Student: The target is the SWIRM domain of Schizosaccharomyces pombe Laf2: LKAEWKGPPLDLSDDPYRDLLHPAELHLASTLRLPCLIYLDNKKRIFAEWHHRRQQGLTFRKTDAQRASRVDVNKASRLWKAFHEVGFFDD

The starting antibody Fv is: VH: QVQLQESGPGLVKPSQTLSLTCSFSGFSLSSSYRYVGWIRQPSGKGLEWLAHIDNKDNKRYNPSLKSRLTISKDTSKNQVSLKITSVTAADTAVYFCARLPAFFLTFDSWGQGTLVTVSS VL: DIQMTQSTSSLSASVGDRVTITCRASQSIGFLLNWYQQKPGKAVKLLIYWIDMLLSGVPSRFSGSGSGTDYTLTISSLQQEDFATYFCQQAIALPTTFGQGTKLEIK

The predicted pose of the binder on its target:
């Protein structure tokens, strides 16, 4: 999972939900300056939208992930890209 | 089509090592961020997670079974193996392998299970 | 470790009934609760992940709800093929743990 962001990463050392994230996810959340629970909520939203669109025979695009998300559209785009590039949306 | 199938010895004597192999198709450990884990079910009882292995060879084990478990993979053969040392009658169970997507503890495809009985 | 408790181990019902199966976690697990179906001699099947997300191909008569520590699986109109054992699972922490199961039987 890879992403770039222009601000400093968020320190998640004391985040009460950090142990729910794989180390690669913790790095992604930190880079995008997302608290762990916000990261998990938006991961759920993005994958739920992917699931619903696949059931309808529709493609899943970056804009679909942005609409499903409750974070800044640029952060949503980076989450989508990170997941897409490692094959999370593959069958 | 995602498919997983367990193979094992059926019968193992106490104190010996139980070896299990999961053969799978329809996905790869190396390229799709899918992991394989092992879950067991003693007769008439619930499900117990044992271990899983990810695409980077990171291994996680149930602490209750600590040093008795070894999980390994052979990515080229689409196989994941589990060994349990020093078995007792308490290790008698149906053993399942299952796939989980990376970063989710959600077992989305399971094998049919293989019964292993520990008996003299 | 987080214990998952399904207080009812066995439940009898007729085709067409509305059935509710409950699951309680020993501490808060957020939205990270899954439901599985097991029939004898068959692979275990994931039905619902993250409280209420139905897996592709799962009939719409299945639904899930809950929050915090208390969760339910509901079958709105029971069908013959729904007689099975159902397990909840917390996916928040390792070791990931399952409820003891609720066996749904024909009566």
């Amino acid at each position: 999972l890879k992403a770039e962001w222009k601000g400093p990463p968020l320190d998640l050392s004391d985040d009460p939900y950090r142990d729910l994230l794989h180390p690669a996810e913790l790095h992604l959340a930190s880079t995008l300056r997302l608290p762990c629970l916000i990261y998990l909520d938006n991961k759920k939203r993005i994958f739920a939208e992917w699931h619903h669109r696949r059931q309808q025979g529709l493609t899943f695009r970056k804009t679909d992930a942005q609409r499903a998300s409750r974070v800044d559209v640029n952060k949503a785009s980076r989450l989508w890209k990170a997941f897409h590039e490692v094959g999370f949306f593959d069958d | 089509q995602v498919q997983l199938q367990e193979s094992g010895p059926g019968l193992v004597k106490p104190s010996q090592t139980l070896s299990l192999t999961c053969s799978f198709s329809g996905f790869s450990l190396s390229s799709s961020y899918r992991y394989v884990g092992w879950i067991r079910q003693p007769s008439g009882k619930g499900l117990e997670w044992l271990a899983h292995i990810d695409n980077k060879d990171n291994k996680r084990y149930n602490p209750s079974l600590k040093s008795r478990l070894t999980i390994s993979k052979d990515t080229s053969k689409n196989q994941v193996s589990l060994k349990i040392t020093s078995v007792t009658a308490a290790d008698t169970a149906v053993y399942f392998c299952a796939r989980l997507p990376a970063f989710f503890l959600t077992f989305d495809s399971w094998g049919q299970g293989t019964l292993v009985t520990v008996s003299s | 470790d987080i214990q998952m408790t399904q207080s009812t181990s066995s439940l009898s019902a007729s085709v067409g009934d509305r059935v509710t199966i409950t699951c309680r976690a020993s501490q808060s697990i957020g939205f990270l609760l899954n439901w599985y179906q097991q029939k004898p001699g068959k692979a275990v099947k994931l039905l619902i992940y993250w409280i209420d997300m139905l897996l592709s191909g799962v009939p719409s008569r299945f639904s899930g709800s809950g929050s915090g520590t208390d969760y339910t699986l509901t079958i709105s109109s029971l069908q013959q093929e729904d007689f099975a054992t159902y397990f909840c699972q917390q996916a928040i922490a390792l070791p990931t743990t399952f409820g003891q199961g609720t066996k749904l039987e024909i009566k």

How does it sit?

Tutor: It has no reliable predicted pose. All structures and outcomes here are computed, with no experimental confirmation. HC and LC mark the binder's heavy and light chains, each numbered sequentially; unmarked residues are the target's. Each variant builds on the template, the best design so far.

Student: Does HC Arg34Val/Phe103Met with LC Phe31Tyr weaken or strengthen the grip?

Tutor: Neither; predicted binding stays poor, with no settled pose.

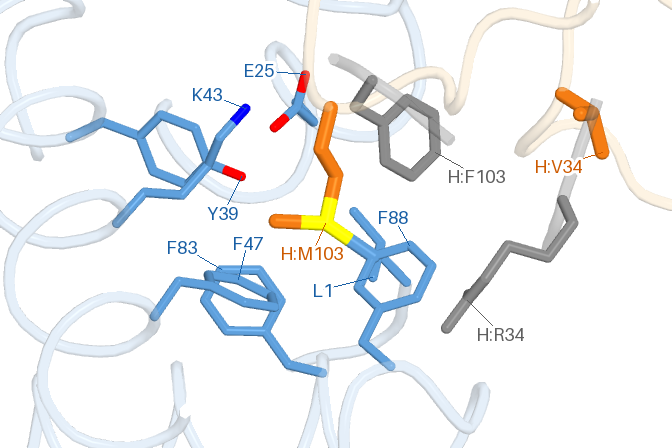
HC Arg34Val/Phe103Met (old side chains gray, new orange) near target Glu25, Lys43 and Phe88 (blue). Throughout, dashed lines are the polar contacts of just the one model drawn; the description keeps to bonds found in a majority of the models.

Student: Is HC Arg34Met/Asp54Gln with LC Leu32Met enhancing, neutral or detrimental?

Tutor: Neutral in the prediction, and placement remains uncertain.

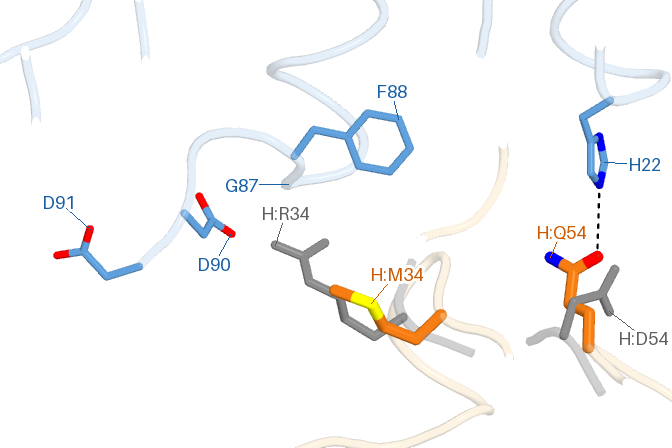
HC Arg34Met/Asp54Gln near target His22, Gly87 and Phe88.

Student: Is LC Phe31Gln a help or a hindrance?

Tutor: Neither, really. Modelled binding is equally poor, with no dependable contacts to interpret.

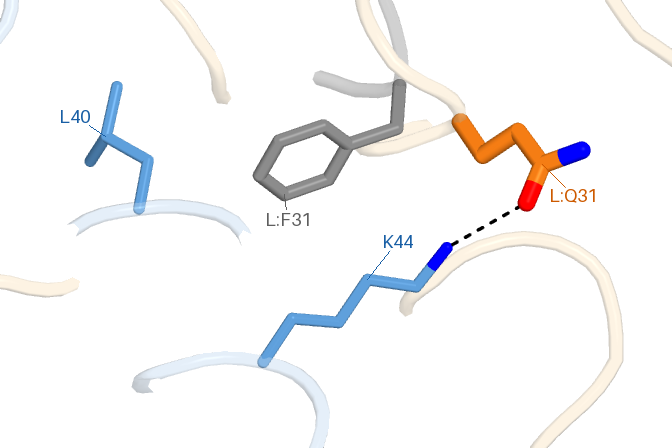
LC Phe31Gln near target Leu40 and Lys44.

Student: What does HC Leu105Arg with LC Gly30Leu/Ile92Phe do to the grip?

Tutor: It greatly strengthens the predicted grip, and becomes the template. HC Arg105 hydrogen-bonds to Asp19's backbone and rests against Leu20. LC Leu30 meets Leu37, while LC Phe92 covers Tyr17 and Leu20. Burying this hydrophobic patch probably anchors the pose, though no single substitution can take the credit.

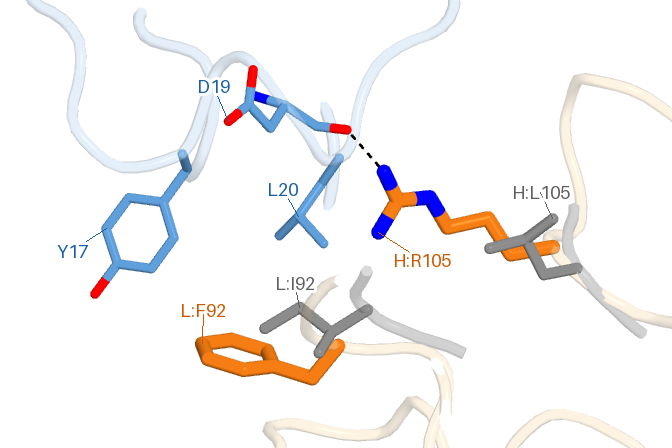
LC Ile92Phe and HC Leu105Arg near target Tyr17, Asp19 and Leu20.

Student: LC Phe31 now lies against Leu40 and Lys44, and LC Trp50 against Lys43 and Lys44. How would you classify LC Phe31Val/Trp50Ile?

Tutor: Strongly detrimental to predicted affinity, leaving no reliable pose. The smaller, branched side chains may cover the lysines' hydrocarbon stems less well.

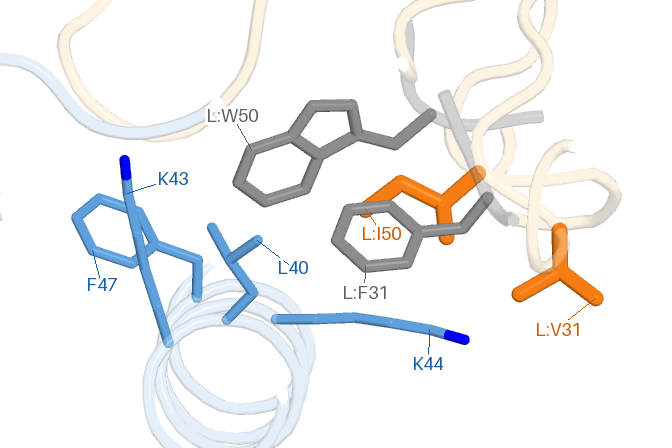
LC Phe31Val/Trp50Ile near target Leu40, Lys43, Lys44 and Phe47.

Student: HC Tyr33 hydrogen-bonds to Leu1's backbone and touches Leu1, His22, Ala24 and Val86; HC Asp54 grazes His22. Your verdict on HC Tyr33Ile/Asp54Gln?

Tutor: Neither help nor hindrance is predicted, so the template stays. HC Ile33 meets Val86 and Phe88, and HC Gln54 still grazes His22. Gains and losses across the interface seem to cancel.

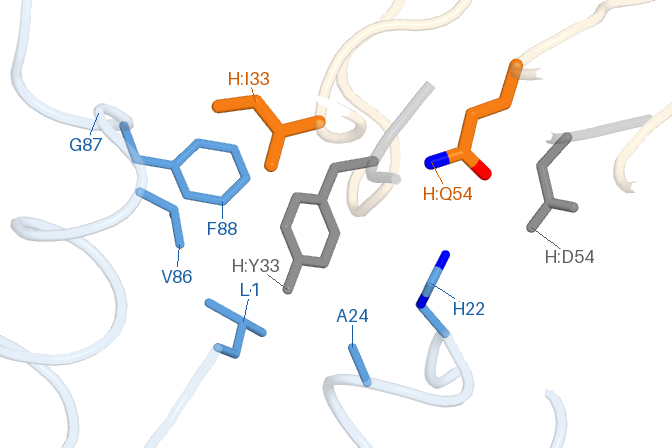
HC Tyr33Ile/Asp54Gln near target His22, Val86 and Phe88.

Student: Does HC Tyr33Phe, at that same tyrosine, weaken or strengthen the grip?

Tutor: It strengthens the modelled grip and is carried forward. The ring keeps His22 and Ala24 but gives up Val86 and Leu1, hydrogen bond included. Perhaps the hydroxyl is not worth burying in this largely nonpolar spot.

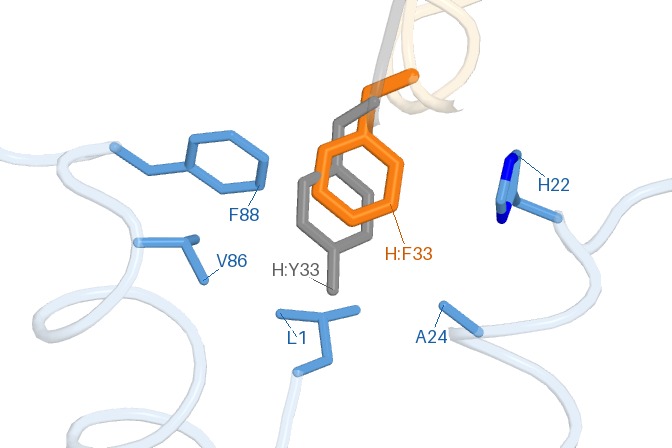
HC Tyr33Phe near target Leu1, His22 and Ala24.

Student: LC Phe31 and LC Trp50 together cover Leu40, Lys43, Lys44 and now Phe47. How does LC Phe31Val/Trp50Glu rate?

Tutor: Highly detrimental to computed affinity, and the pose becomes uncertain. An acid near the lysines apparently cannot make up for losing both rings.

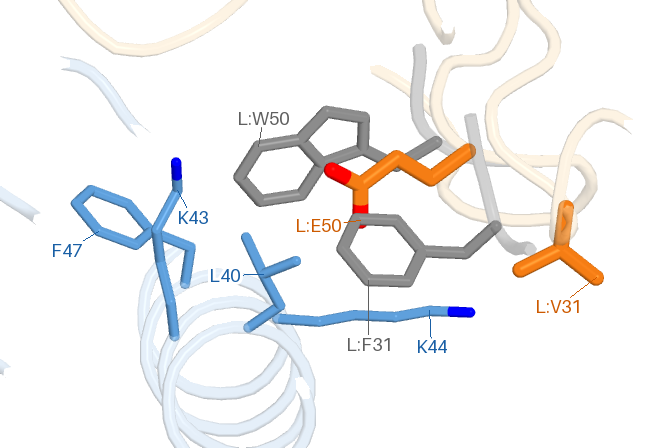
LC Phe31Val/Trp50Glu near target Leu40, Lys43, Lys44 and Phe47.

Student: Does LC Trp50Asp alone, replacing the ring against Lys43, Lys44 and Phe47, help or hinder?

Tutor: A large predicted hindrance, again without a settled pose. This site probably needs nonpolar cover more than an opposite charge.

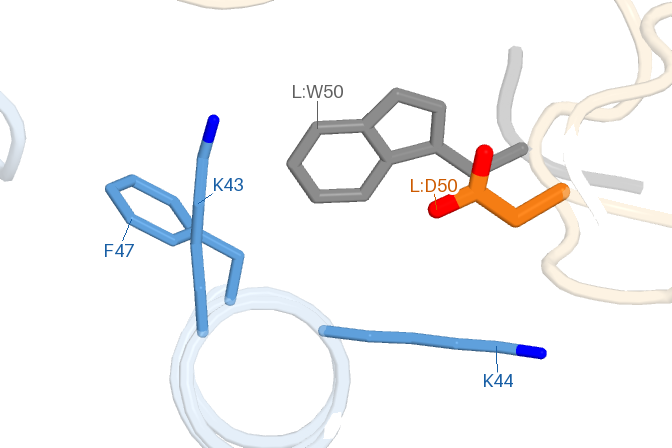
LC Trp50Asp near target Lys43, Lys44 and Phe47.

Student: HC Ser32's backbone hydrogen-bonds to His22, LC Met53 touches Phe47, Ala48 and His51, and LC Leu55 has no steady partner. Does HC Ser32Glu with LC Met53Ile/Leu55His alter the grip?

Tutor: The predicted grip is essentially unchanged, so none is kept. LC Ile53 trades Phe47 for Lys44, LC His55 brushes His51, and HC Glu32 makes no lasting contact.

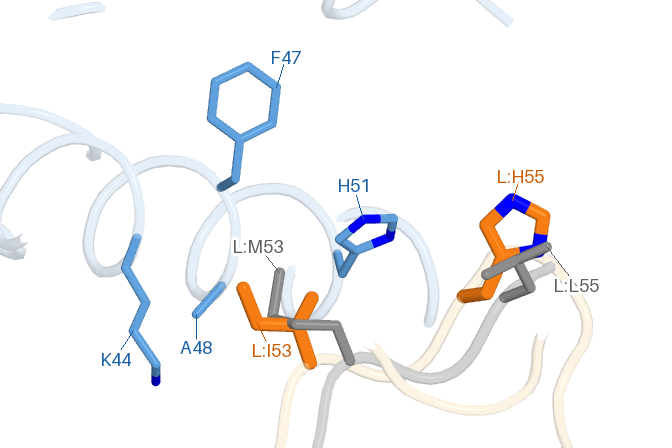
LC Met53Ile/Leu55His near target Lys44, Phe47, Ala48 and His51.

Student: HC Arg105 touches Leu20, LC Phe31 touches Leu40 and Lys44, and LC Ser56 just reaches Arg54. How would you classify HC Arg105Tyr with LC Phe31Tyr/Ser56Glu?

Tutor: Neutral for predicted affinity; the template stands. HC Tyr105 hydrogen-bonds to Glu25, Lys43 and Leu20's backbone, LC Tyr31 to Leu40's backbone, and LC Glu56 forms a salt bridge with Arg54. These bonds may only repay the cost of stripping water from polar groups.

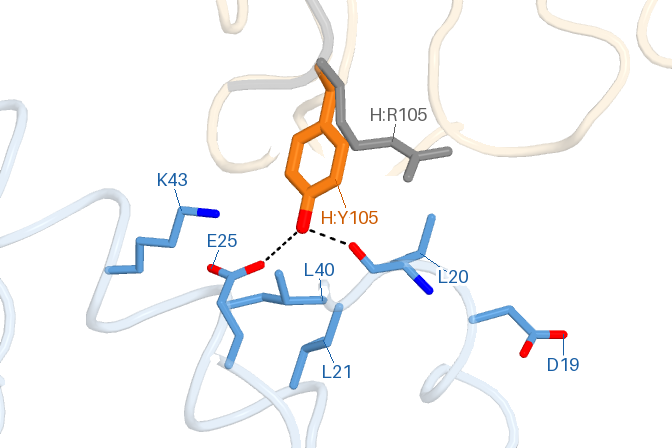
HC Arg105Tyr near target Leu20, Glu25 and Lys43.

Student: HC Phe104 rests on Phe47, and LC Phe31 on Leu40 and Lys44. Your verdict on HC Phe104Trp with LC Phe31Tyr?

Tutor: A major hindrance to modelled binding. The pose shifts: HC Trp104 meets Leu20 instead, LC Tyr31 bonds to Leu40's backbone while keeping Lys44, and HC Ala102 and HC Phe103 lose His22. The combined bulk may dislodge the loop.

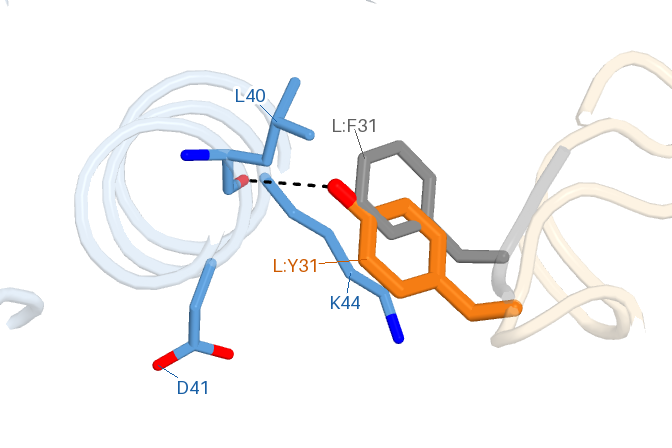
LC Phe31Tyr near target Leu40, Asp41 and Lys44.

Student: HC Ser32 still bonds to His22, and LC Met53 touches Phe47, Ala48 and His51. Does HC Ser32Glu with LC Met53Ile weaken or strengthen the grip?

Tutor: It strengthens the predicted grip, giving a new template. HC Glu32 keeps the backbone bond and also leans on His22; LC Ile53 fits against Lys44, Ala48 and His51. HC Arg105 regains its bond to Asp19. A snugger fit is plausible, though the contacts don't clearly explain why including LC Leu55His erases the gain.

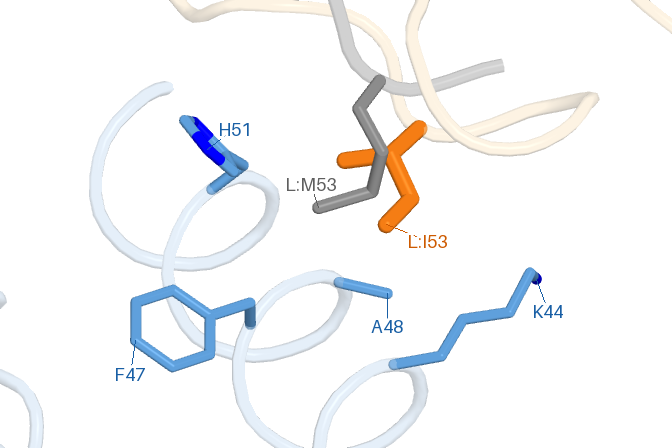
LC Met53Ile near target Lys44, Phe47, Ala48 and His51.

Student: HC Phe104 now touches Lys43 and Phe47, while framework residue LC Tyr49 touches and hydrogen-bonds to His51. How does HC Phe104Trp with LC Tyr49Ser rate?

Tutor: Neutral as computed, and not kept. HC Trp104 adds Phe88, whereas LC Ser49 loses His51 and only skims Phe47. One may offset the other.

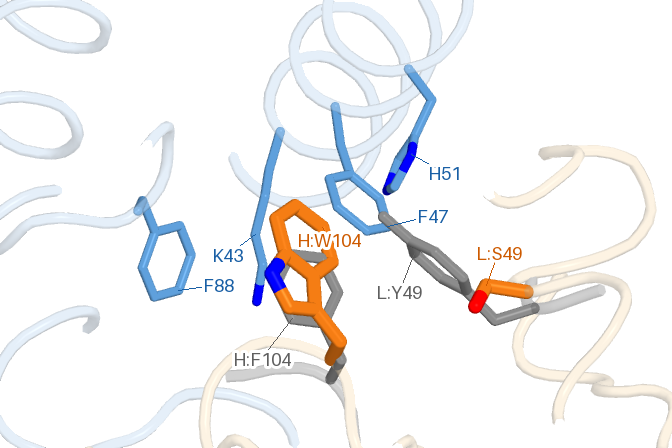
HC Phe104Trp and LC Tyr49Ser near target Lys43, Phe47, His51 and Phe88.

Student: HC Asn55 has no consistent target contact. Does HC Asn55Ser help or hinder?

Tutor: Neither, by prediction, so the template stays. Serine finds no partner either, which probably explains it.

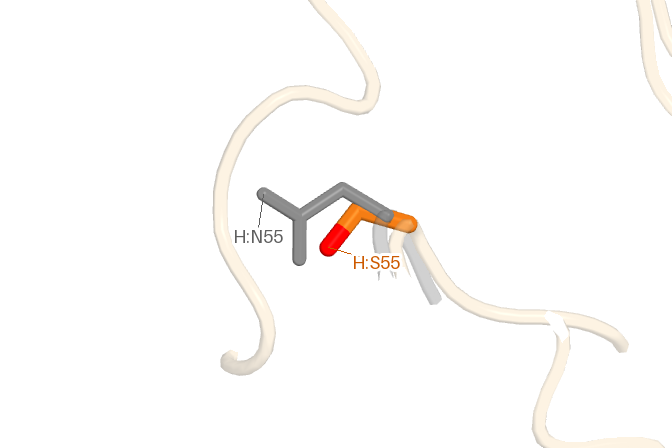
HC Asn55Ser, with no target residue close enough to draw.

Student: LC Leu32 touches Leu20, and LC Leu55 grazes His51 and Gln55. What does LC Leu32Phe/Leu55His do to the grip?

Tutor: The expected grip hardly changes, and neither is kept. LC Phe32 also reaches Leu40, while LC His55 has no steady contact. Losses elsewhere, including HC Phe104 against Lys43, may cancel the gains.

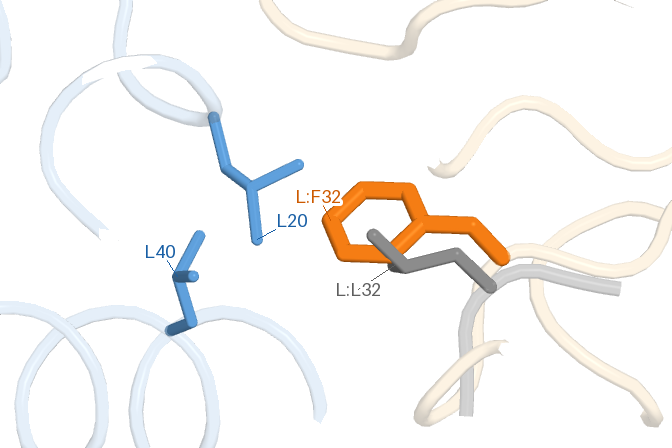
LC Leu32Phe near target Leu20 and Leu40.

Student: LC Trp50 lies along Lys43 and Lys44. Is LC Trp50Leu enhancing, neutral or detrimental?

Tutor: Neutral for modelled affinity; tryptophan stays. Leucine retains Lys44, suggesting that a nonaromatic hydrophobe can suffice. The loss with LC Phe31Val/Trp50Ile may therefore reflect the valine, isoleucine's shape or the different template.

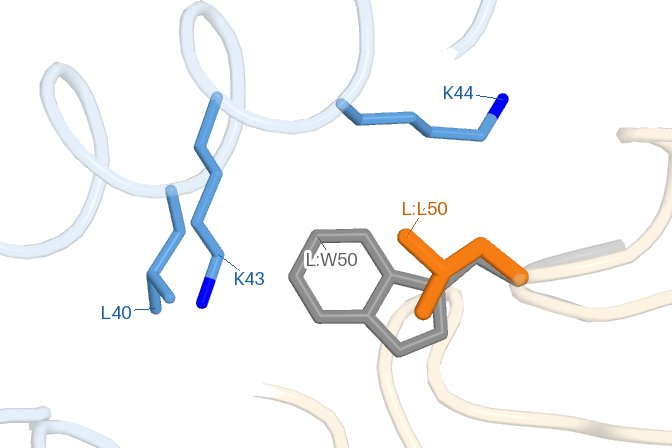
LC Trp50Leu near target Leu40, Lys43 and Lys44.

Student: HC Glu32 leans on His22 and bonds to it through its own backbone. Your verdict on HC Glu32Ser?

Tutor: Neither help nor hindrance in the prediction, so glutamate stays. Serine bonds to Val86's backbone instead. This suggests LC Ile53 supplies more of the earlier pair's benefit.

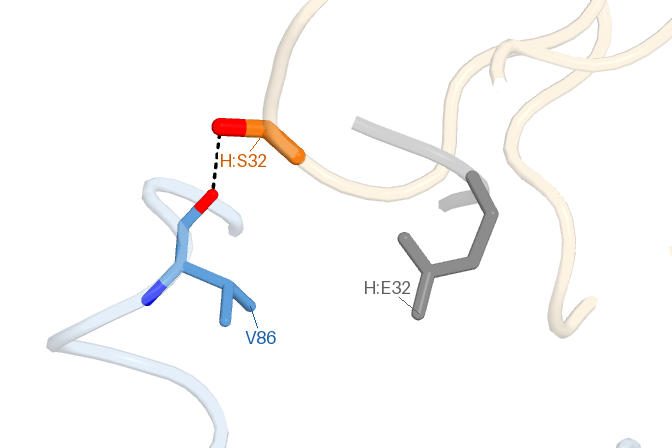
HC Glu32Ser near target Val86, with the old binder laid onto the new pose.

Student: Which design is best overall?

Tutor: The one carrying HC Ser32Glu/Tyr33Phe/Leu105Arg and LC Gly30Leu/Met53Ile/Ile92Phe. It has a confidently modelled interface and far better predicted binding than the start: VH: QVQLQESGPGLVKPSQTLSLTCSFSGFSLSSEFRYVGWIRQPSGKGLEWLAHIDNKDNKRYNPSLKSRLTISKDTSKNQVSLKITSVTAADTAVYFCARLPAFFRTFDSWGQGTLVTVSS VL: DIQMTQSTSSLSASVGDRVTITCRASQSILFLLNWYQQKPGKAVKLLIYWIDILLSGVPSRFSGSGSGTDYTLTISSLQQEDFATYFCQQAFALPTTFGQGTKLEIK

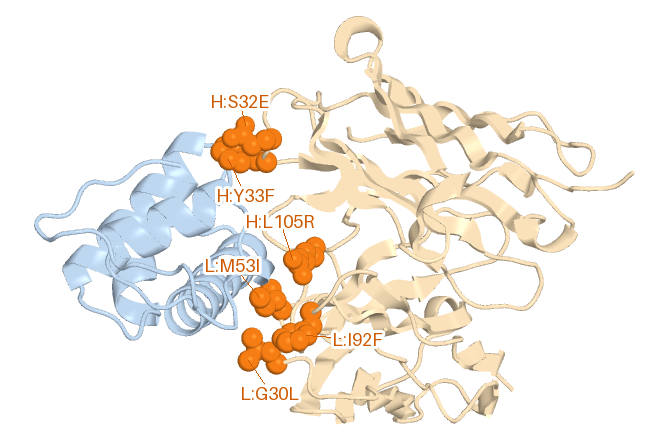
The final complex, target pale blue and binder pale orange, with side chains that differ from the start as orange spheres.

Student: What does this target want from a binder?

Tutor: The predictions favor broad nonpolar cover. LC Leu30, LC Leu32 and LC Phe92 cover Tyr17, Leu20 and Leu37, beside a large hydrogen-bond donor, HC Arg105. The rings of HC Phe33 and HC Phe103 meet His22 and Phe88, with phenylalanine preferred to tyrosine at HC 33.

Along the helix from Leu40 to His51, they favor rings at LC 31 and HC 104, tryptophan or leucine at LC 50, and isoleucine at LC 53. LC Asp52 adds a salt bridge to Lys44, and LC Tyr49 a hydrogen bond to His51.

They disfavor an acid at LC 50, shrinking LC 31 and LC 50 together, and pairing HC Trp104 with LC Tyr31. Extra polar bonds alone do not guarantee better predicted binding.